Biochemist: How does a nanobody grip a surface where greasy side chains on strands and loops lie among charged and polar groups? That is the problem posed by this site on RsmD, a 16S rRNA guanine methyltransferase from the Bacteroidota/Chlorobiota group.

Target: MRIITGKLKGRQVRTTKGQQVRPTTDRTKESIFNVIEARLYMDGSMVLDLFAGSGNLGIEAISRGSKHLIAVDKNPTNIKQIDKNAERLGIDHQVRTVCTDVLQYLDGMPIPHHFIFCDPPYQYPQVDELIDKVLNEGWLADSGWFIFEHDIRHDFDDHPNCFFTKRYGRTYVSIFQKHPVDSDTDS

Starting nanobody: QVQLQESGGGSVQAGGSLKLSCAASGRSISNFIVGWFRQAPGQDREFVATITVDGSTYYADSVKGRFTISRDNAKNTGYLQMNSLKPEDTAVYYCAAVTPFSDDSPYIEQYWGQGTQVTVSS

Predicted starting complex, target first:
Amino acid sequence: MRIITGKLKGRQVRTTKGQQVRPTTDRTKESIFNVIEARLYMDGSMVLDLFAGSGNLGIEAISRGSKHLIAVDKNPTNIKQIDKNAERLGIDHQVRTVCTDVLQYLDGMPIPHHFIFCDPPYQYPQVDELIDKVLNEGWLADSGWFIFEHDIRHDFDDHPNCFFTKRYGRTYVSIFQKHPVDSDTDS
Amino acid sequence: QVQLQESGGGSVQAGGSLKLSCAASGRSISNFIVGWFRQAPGQDREFVATITVDGSTYYADSVKGRFTISRDNAKNTGYLQMNSLKPEDTAVYYCAAVTPFSDDSPYIEQYWGQGTQVTVSS
């Protein structure tokens, strides 16, 4: 996986063996960050990457000016890979990894983040609980975005906090904000 | 260094009230997030409530409407008002304080108190 833009542009984020490396993954990442940067500044932002895998999205955010990344994954091989990538890229001082179950992590002391990326494994059963904790238990900053990757089995178009959904091949990305979409005070 | 000391625990009958305090010393915690957790014997520690630097509050579903977290930055103290107490609220209650992030490091300074016992009898 290649870092698309920012201070680490063109550098590689190495993935674990057996991770699906798809050509559309880079296009999906580019589109996600285009949507973010069309509306928000990433400079100085705090990033949480849930089910982080290789840390690809979180590291891209750091490259684009985010200040700190917390990457959560229960697989120690993924955590080691994120740590290696951060060290290789010279950003280990900006990255903290946590090797634990994501819902267990979210039962801890909440720390507000401006961007939360979340790409759970196929058929993850507690999607509704996960979204509720992120939106309502102090993990999302007031102006923050929760960026959730899913498949067609989930539809968030009528969720009051969801303001964006787009399809990228077999993957969907839905973006949630802390306050309901139809607030008349957002003018 | 920050040291946190809980007080206000004790025994109360169901339906009663207690107010817990979390006094901080060593440094001001005005830029910290303050939280309360509890642990009953043989169970995992459970989130109860948190209050952010800007005063936003969050509660576990089991305590919503009964508990109120607050803070007084001038006294360097956090509070948990516990109303309509139930036997299920029996636990050791811990105060925690955490910085959001430092400008120089992704490491988060996190401090815990020693705990105060709350016992709710039928």
């Amino acid at each position: 996986m290649r870092i698309i833009t920012g201070k680490l542009k063109g550098r590689q984020v190495r993935t674990t063996k057996g991770q699906q490396v798809r050509p559309t993954t880079d296009r999906t990442k580019e589109s996600i960050f285009n949507v973010i940067e069309a509306r928000l500044y990433m400079d100085g932002s705090m990033v949480l990457d849930l089910f982080a895998g290789s840390g690809n999205l979180g590291i891209e955010a750091i490259s684009r000016g985010s200040k700190h990344l917390i990457a959560v994954d229960k697989n120690p091989t993924n955590i080691k890979q994120i740590d290696k990538n951060a060290e290789r890229l010279g950003i280990d001082h900006q990255v903290r990894t946590v090797c634990t179950d994501v819902l267990q992590y979210l039962d801890g002391m909440p720390i507000p983040h401006h961007f939360i990326f979340c790409d759970p494994p196929y058929q993850y059963p507690q999607v509704d609980e996960l979204i509720d904790k992120v939106l309502n238990e102090g993990w999302l900053a007031d102006s923050g975005w929760f960026i959730f990757e899913h498949d067609i089995r989930h539809d968030f178009d009528d969720h009051p906090n969801c303001f964006f959904t787009k399809r990228y091949g077999r993957t969907y990305v839905s973006i949630f904000q802390k306050h309901p979409v139809d607030s008349d005070t957002d003018s | 260094q920050v040291q946190l000391q809980e007080s206000g625990g004790g025994s109360v009958q169901a339906g009663g009230s207690l107010k817990l305090s979390c006094a901080a010393s060593g440094r001001s915690i005005s830029n910290f997030i303050v939280g309360w957790f509890r642990q009953a014997p043989g169970q995992d520690r459970e989130f109860v409530a948190t209050i952010t630097v800007d005063g936003s509050t969050y509660y576990a579903d089991s305590v919503k409407g009964r508990f109120t977290i607050s803070r007084d930055n001038a006294k360097n103290t956090g509070y948990l008002q516990m109303n309509s107490l139930k036997p299920e609220d029996t636990a050791v209650y811990y105060c925690a304080a955490v910085t959001p992030f430092s400008d120089d490091s992704p490491y988060i300074e996190q401090y815990w108190g020693q705990g105060t016992q709350v016992t709710v009898s039928s």

Structural biologist: Every structure and outcome here is computed, and none is measured. Numbering runs sequentially along each chain, without an antibody scheme. We compare each design with the working design, the best so far.

Biochemist: What is your verdict on I33V/Y58N in the binder: help, hindrance or neither?

Structural biologist: A predicted hindrance. Originally, I33 in CDR1 rests on the target's M109, while Y58 in CDR2 lies against its E137 and G138 and hydrogen-bonds to its K178. Both swaps remove nonpolar surface, and the variant cannot be placed reliably, so neither can be singled out.

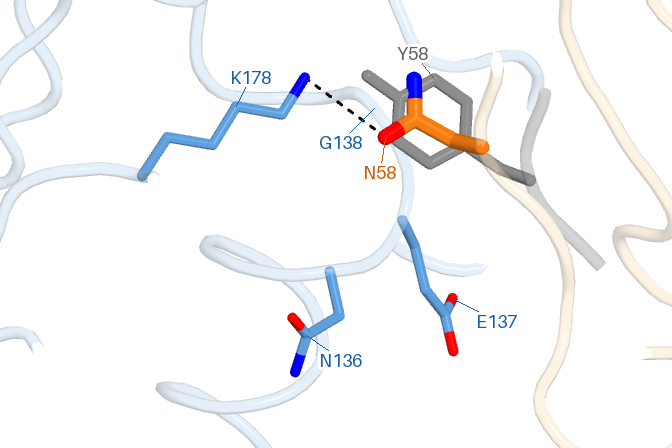
Y58N near target N136, E137, G138 and K178, with the old side chain gray, the new one orange and target residues blue. Here and below, any dashes link polar atoms that lie close in one sampled model; some don't hold up in repeat predictions, and the text doesn't count them.

Biochemist: True or false: I108V in CDR3 would cost some binding.

Structural biologist: False; predicted binding stays about the same. Valine still reaches the target's I111, so the extra carbon seems dispensable here. With no gain, the working design keeps isoleucine.

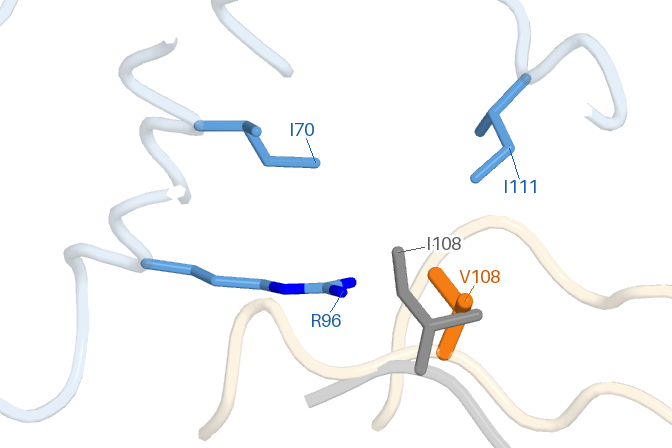
I108V beside target I70, R96 and I111.

Biochemist: Does Y58S retain less affinity than the working design?

Structural biologist: No, it is predicted to hold more, and becomes the working design. Serine gives up the ring's contacts with target E137 and G138 but keeps a hydrogen bond to K178. A small hydroxyl side chain may let this CDR2 settle more comfortably.

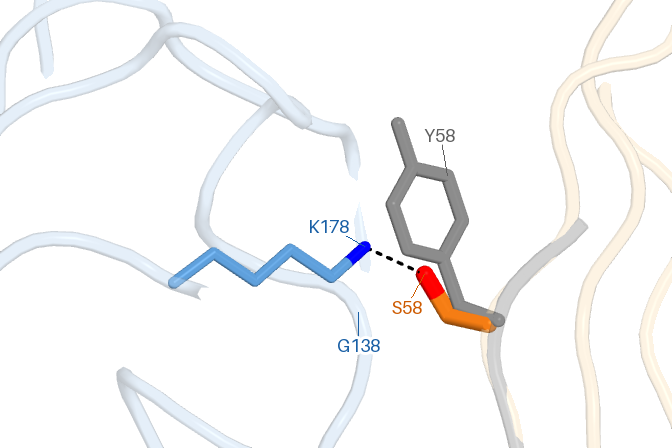
Y58S near target G138 and K178, with the old binder laid onto the new pose.

Biochemist: Does I33N/F101W/Q110E strengthen or weaken the complex?

Structural biologist: It weakens it greatly in the prediction, leaving no dependable pose. Beforehand, binder I33 meets target M109 and I111, binder Q110 meets M109, and F101 in CDR3 covers target H68 and Q94 through R96. An amide and a charge beside greasy M109 could be costly, but the three swaps are confounded.

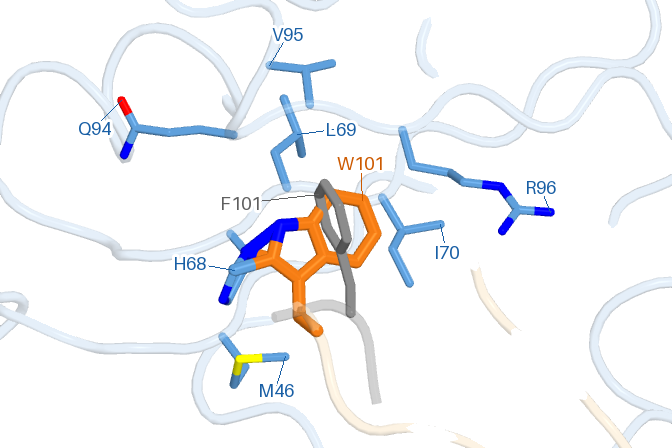
F101W among target M46, H68, I70 and Q94 through R96.

Biochemist: Does F101W alone compromise binding?

Structural biologist: No, it's a predicted improvement, and we keep it. Tryptophan retains phenylalanine's partners and adds target M46 and I70, so the larger ring probably covers this patch of strands more fully. Elsewhere, binder I33 reaches target P112, and binder S56 hydrogen-bonds to target D142. The previous loss therefore points toward I33N, Q110E or both.

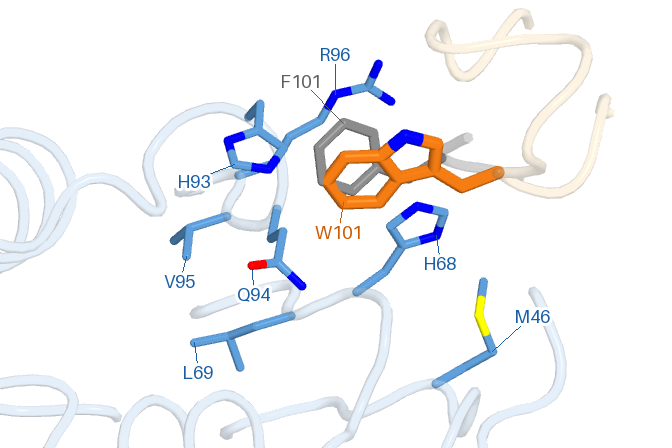
F101W against target M46, H68 and H93 through R96.

Biochemist: How would you call S102N/Y107S in CDR3: help, hindrance or neither?

Structural biologist: A predicted help, and both swaps carry forward. Position 102 only grazes target H68, as serine or asparagine. Y107 brushes target R96, whereas serine has no lasting partner. These contacts don't explain the gain.

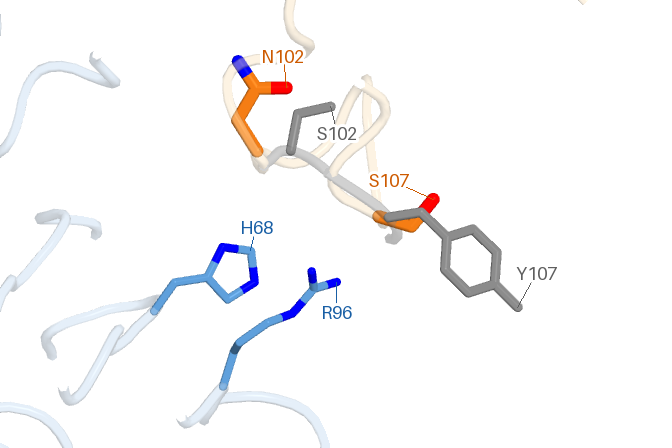
S102N/Y107S near target H68 and R96.

Biochemist: True or false: W101F/N102D/I108L would cost binding.

Structural biologist: True, much predicted binding is lost. Phenylalanine keeps the backbone hydrogen bond to target H68 but no longer reaches I70. Leucine keeps target I70 but loses isoleucine's contacts with R96 and I111. D102 remains marginal, and binder D103 loses its salt bridge to target K67. Thinner packing is a plausible cause, consistent with tryptophan's earlier advantage.

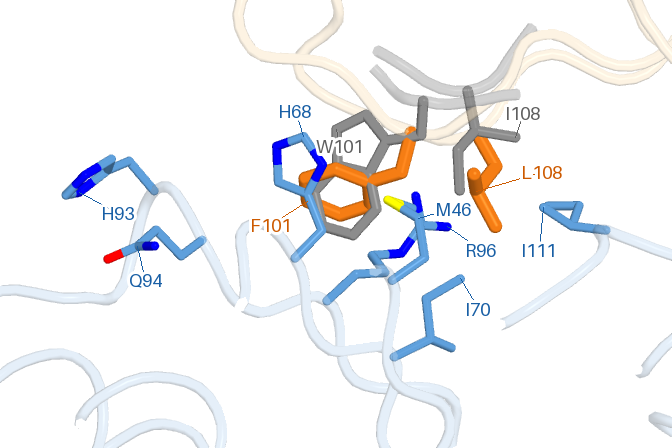
W101F and I108L around target H68, I70, R96 and I111.

Biochemist: Does I33D/T52Y/S56T retain less affinity?

Structural biologist: Yes, far less by prediction, with no trustworthy placement. I33 sits against target M109, I111 and P112, while T52 and S56 in CDR2 only skim target P112 and D142, respectively. I suspect the cost of burying a carboxylate against that nonpolar loop, though the bulky tyrosine or the threonine could contribute.

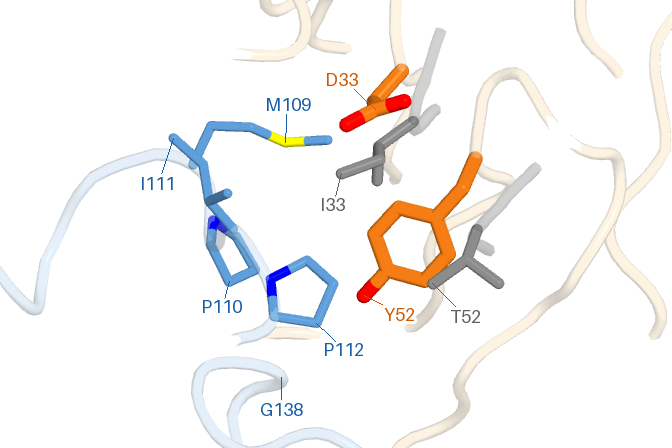
I33D and T52Y beside target M109 through P112 and G138.

Biochemist: Is the complex stronger or weaker with P100I/W101Q in CDR3?

Structural biologist: Much weaker, as modelled. Isoleucine meets target H68 and I111, where proline only brushes M46 and I111, and binder P106 gains contacts with target H68, H93 and Q94. But glutamine holds none of tryptophan's partners steadily. Losing the ring probably hurts, and removing proline may also loosen the loop.

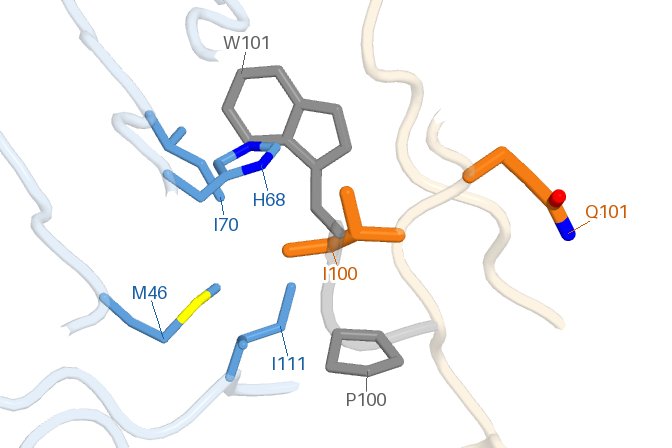
P100I/W101Q near target M46, H68, I70 and I111, with the old binder laid onto the new pose.

Biochemist: Does V98F compromise binding?

Structural biologist: Yes, severely in the prediction. Valine, early in CDR3, nestles against target M109 and I111; with phenylalanine, no reliable complex emerges. Both are hydrophobic, so I infer that the ring is too big for the space.

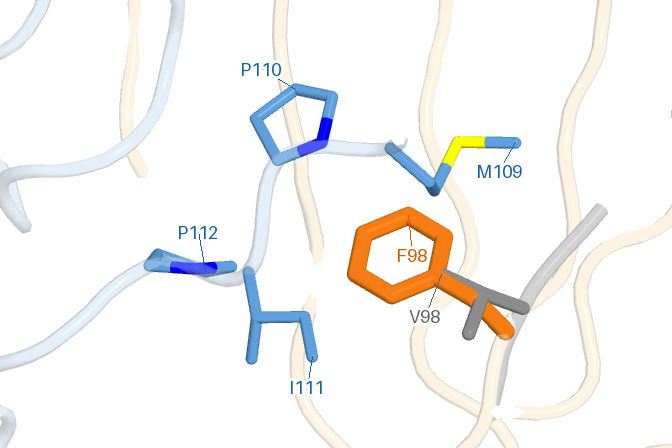
V98F beside target M109 through P112.

Biochemist: And your verdict on S56N/P100I/Q110I?

Structural biologist: A large predicted hindrance. Position 56 stays at the fringe of target D142, I100 loses even proline's light contacts, and I110 hardly reaches target M109, which glutamine lies against. Adding hydrophobic side chains yields no extra packing here. Both designs containing P100I fare badly, although neither isolates it.

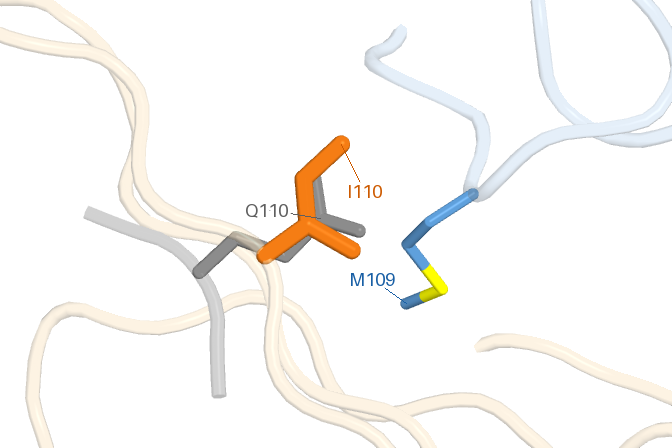
Q110I next to target M109.

Biochemist: True or false: S58L would give up some binding.

Structural biologist: True, and the computed loss is large. Leucine touches target G138 and K178 but cannot make serine's hydrogen bond. Binder I33 also loses target P112, and binder T50 loses M109. New contacts from the binder's W101, Q110 and W112 apparently don't compensate. Leucine may be shifting the whole fit.

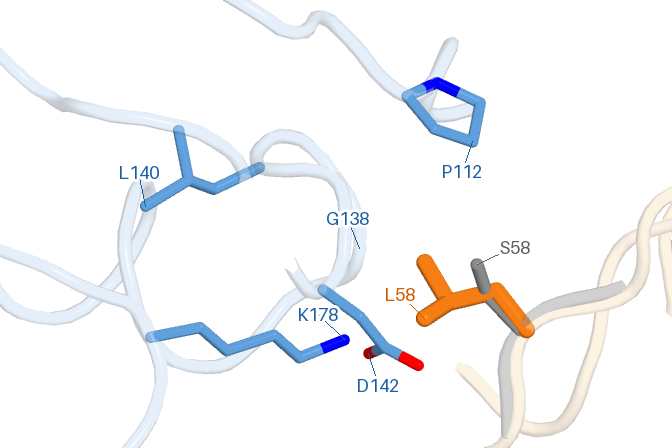
S58L near target G138, D142 and K178, with the old binder laid onto the new pose.

Biochemist: Does A96W retain less affinity?

Structural biologist: Yes, far less is expected, and the pose becomes uncertain. Alanine, at the base of CDR3, contacts target M109. As with V98F, a large ring probably takes up room that the target's loop needs.

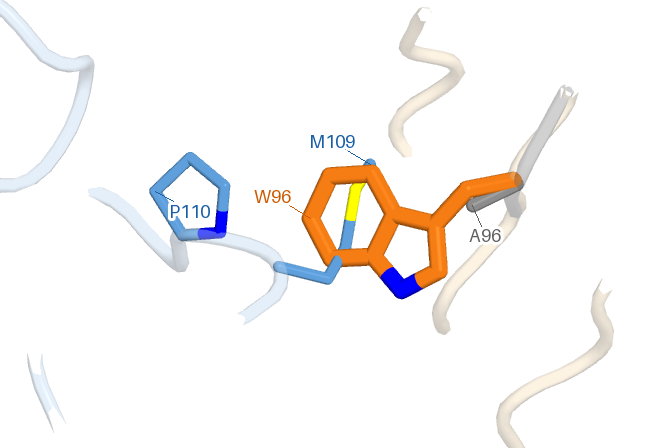
A96W near target M109 and P110, with the variant laid onto the earlier design's pose.

Biochemist: Does S58Y/Y59G/T99D strengthen or weaken the complex?

Structural biologist: It strengthens it in the prediction, giving a new working design. Y58 forgoes serine's bond to target K178 and lies against P112 and A141, different partners from those it starts with. G59 and D99 lose faint contacts with target N136 and I111, respectively. Binder P100 now meets target I111, P106 gains a backbone hydrogen bond to R96, and W101 trades its backbone bond to H68 for a side-chain one. The I33 contact with target P112 and the D103 salt bridge disappear. Perhaps glycine lets tyrosine reposition, but no swap earns the credit alone.

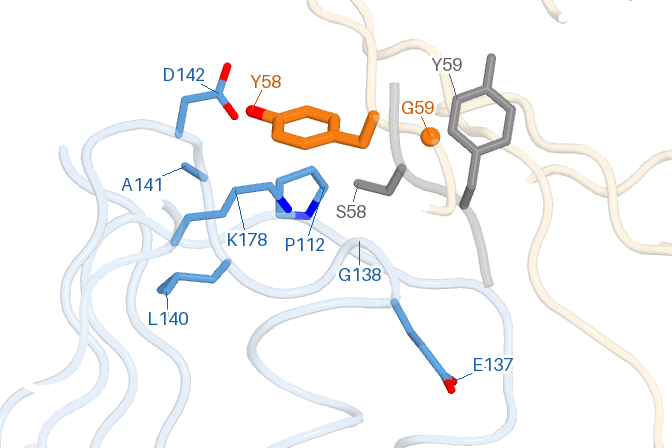
S58Y and Y59G near target P112, G138, A141 and K178.

Biochemist: Does Y58N now compromise binding?

Structural biologist: Yes, the prediction is plainly worse, so tyrosine stays. Asparagine touches target G138 and hydrogen-bonds to K178, but abandons P112 and A141. In this setting, the ring's packing seems worth more than that bond.

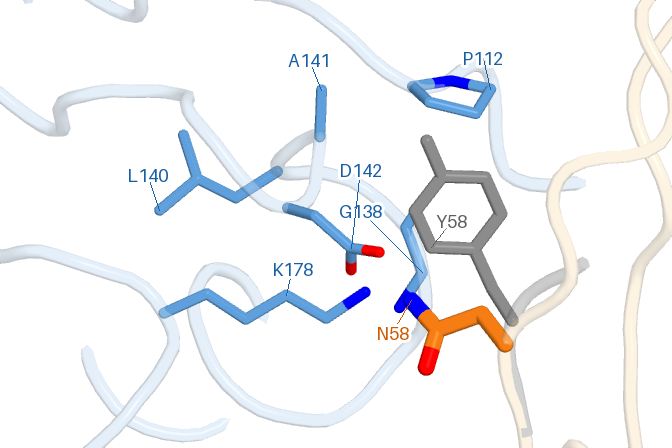
Y58N near target P112, G138, A141 and K178.

Biochemist: Which design comes out best overall?

Structural biologist: The one carrying Y59G/T99D/F101W/S102N/Y107S, with tyrosine back at 58. It is predicted to bind far better than the start, with a confidently modelled interface.

Final nanobody: QVQLQESGGGSVQAGGSLKLSCAASGRSISNFIVGWFRQAPGQDREFVATITVDGSTYGADSVKGRFTISRDNAKNTGYLQMNSLKPEDTAVYYCAAVDPWNDDSPSIEQYWGQGTQVTVSS

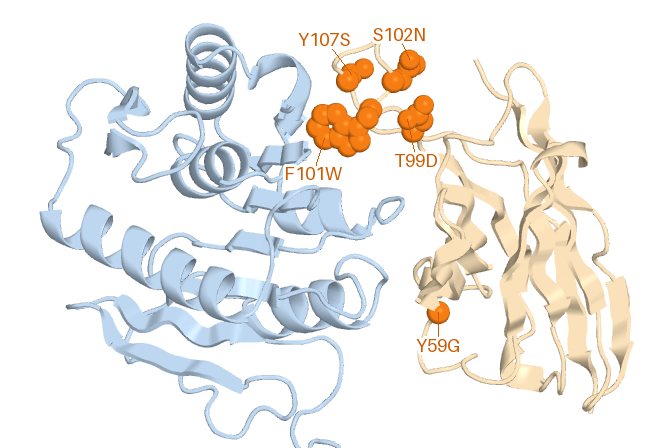
The whole final complex, target pale blue and binder pale orange, with side chains that differ from the start as orange spheres.

Biochemist: So what does this target want from a binder?

Structural biologist: The predictions favor a close nonpolar fit around the target's M109 through P112, supplied by binder I33, V98 and T50 and the framework's F37 and F47. Keep 96 and 98 small, since large aromatics fare badly at both. Polar replacements for I33 look risky, though they appear only alongside other swaps.

On the target's strands, they favor tryptophan at binder 101, covering M46, H68, I70 and Q94 through R96. Isoleucine suits binder 108, with valine tolerated early on. Keeping P100 and Q110 looks prudent: P100 joins N102, S105 and P106 in backbone hydrogen bonding with target R96, and Q110 bonds to the backbone of target M109.

Binder 58 depends on context. The predictions favor serine when it bonds to target K178 in the early designs, and tyrosine when it can lie against P112 and A141. Avoid leucine there, and don't trade that well-seated ring for asparagine's hydrogen bond.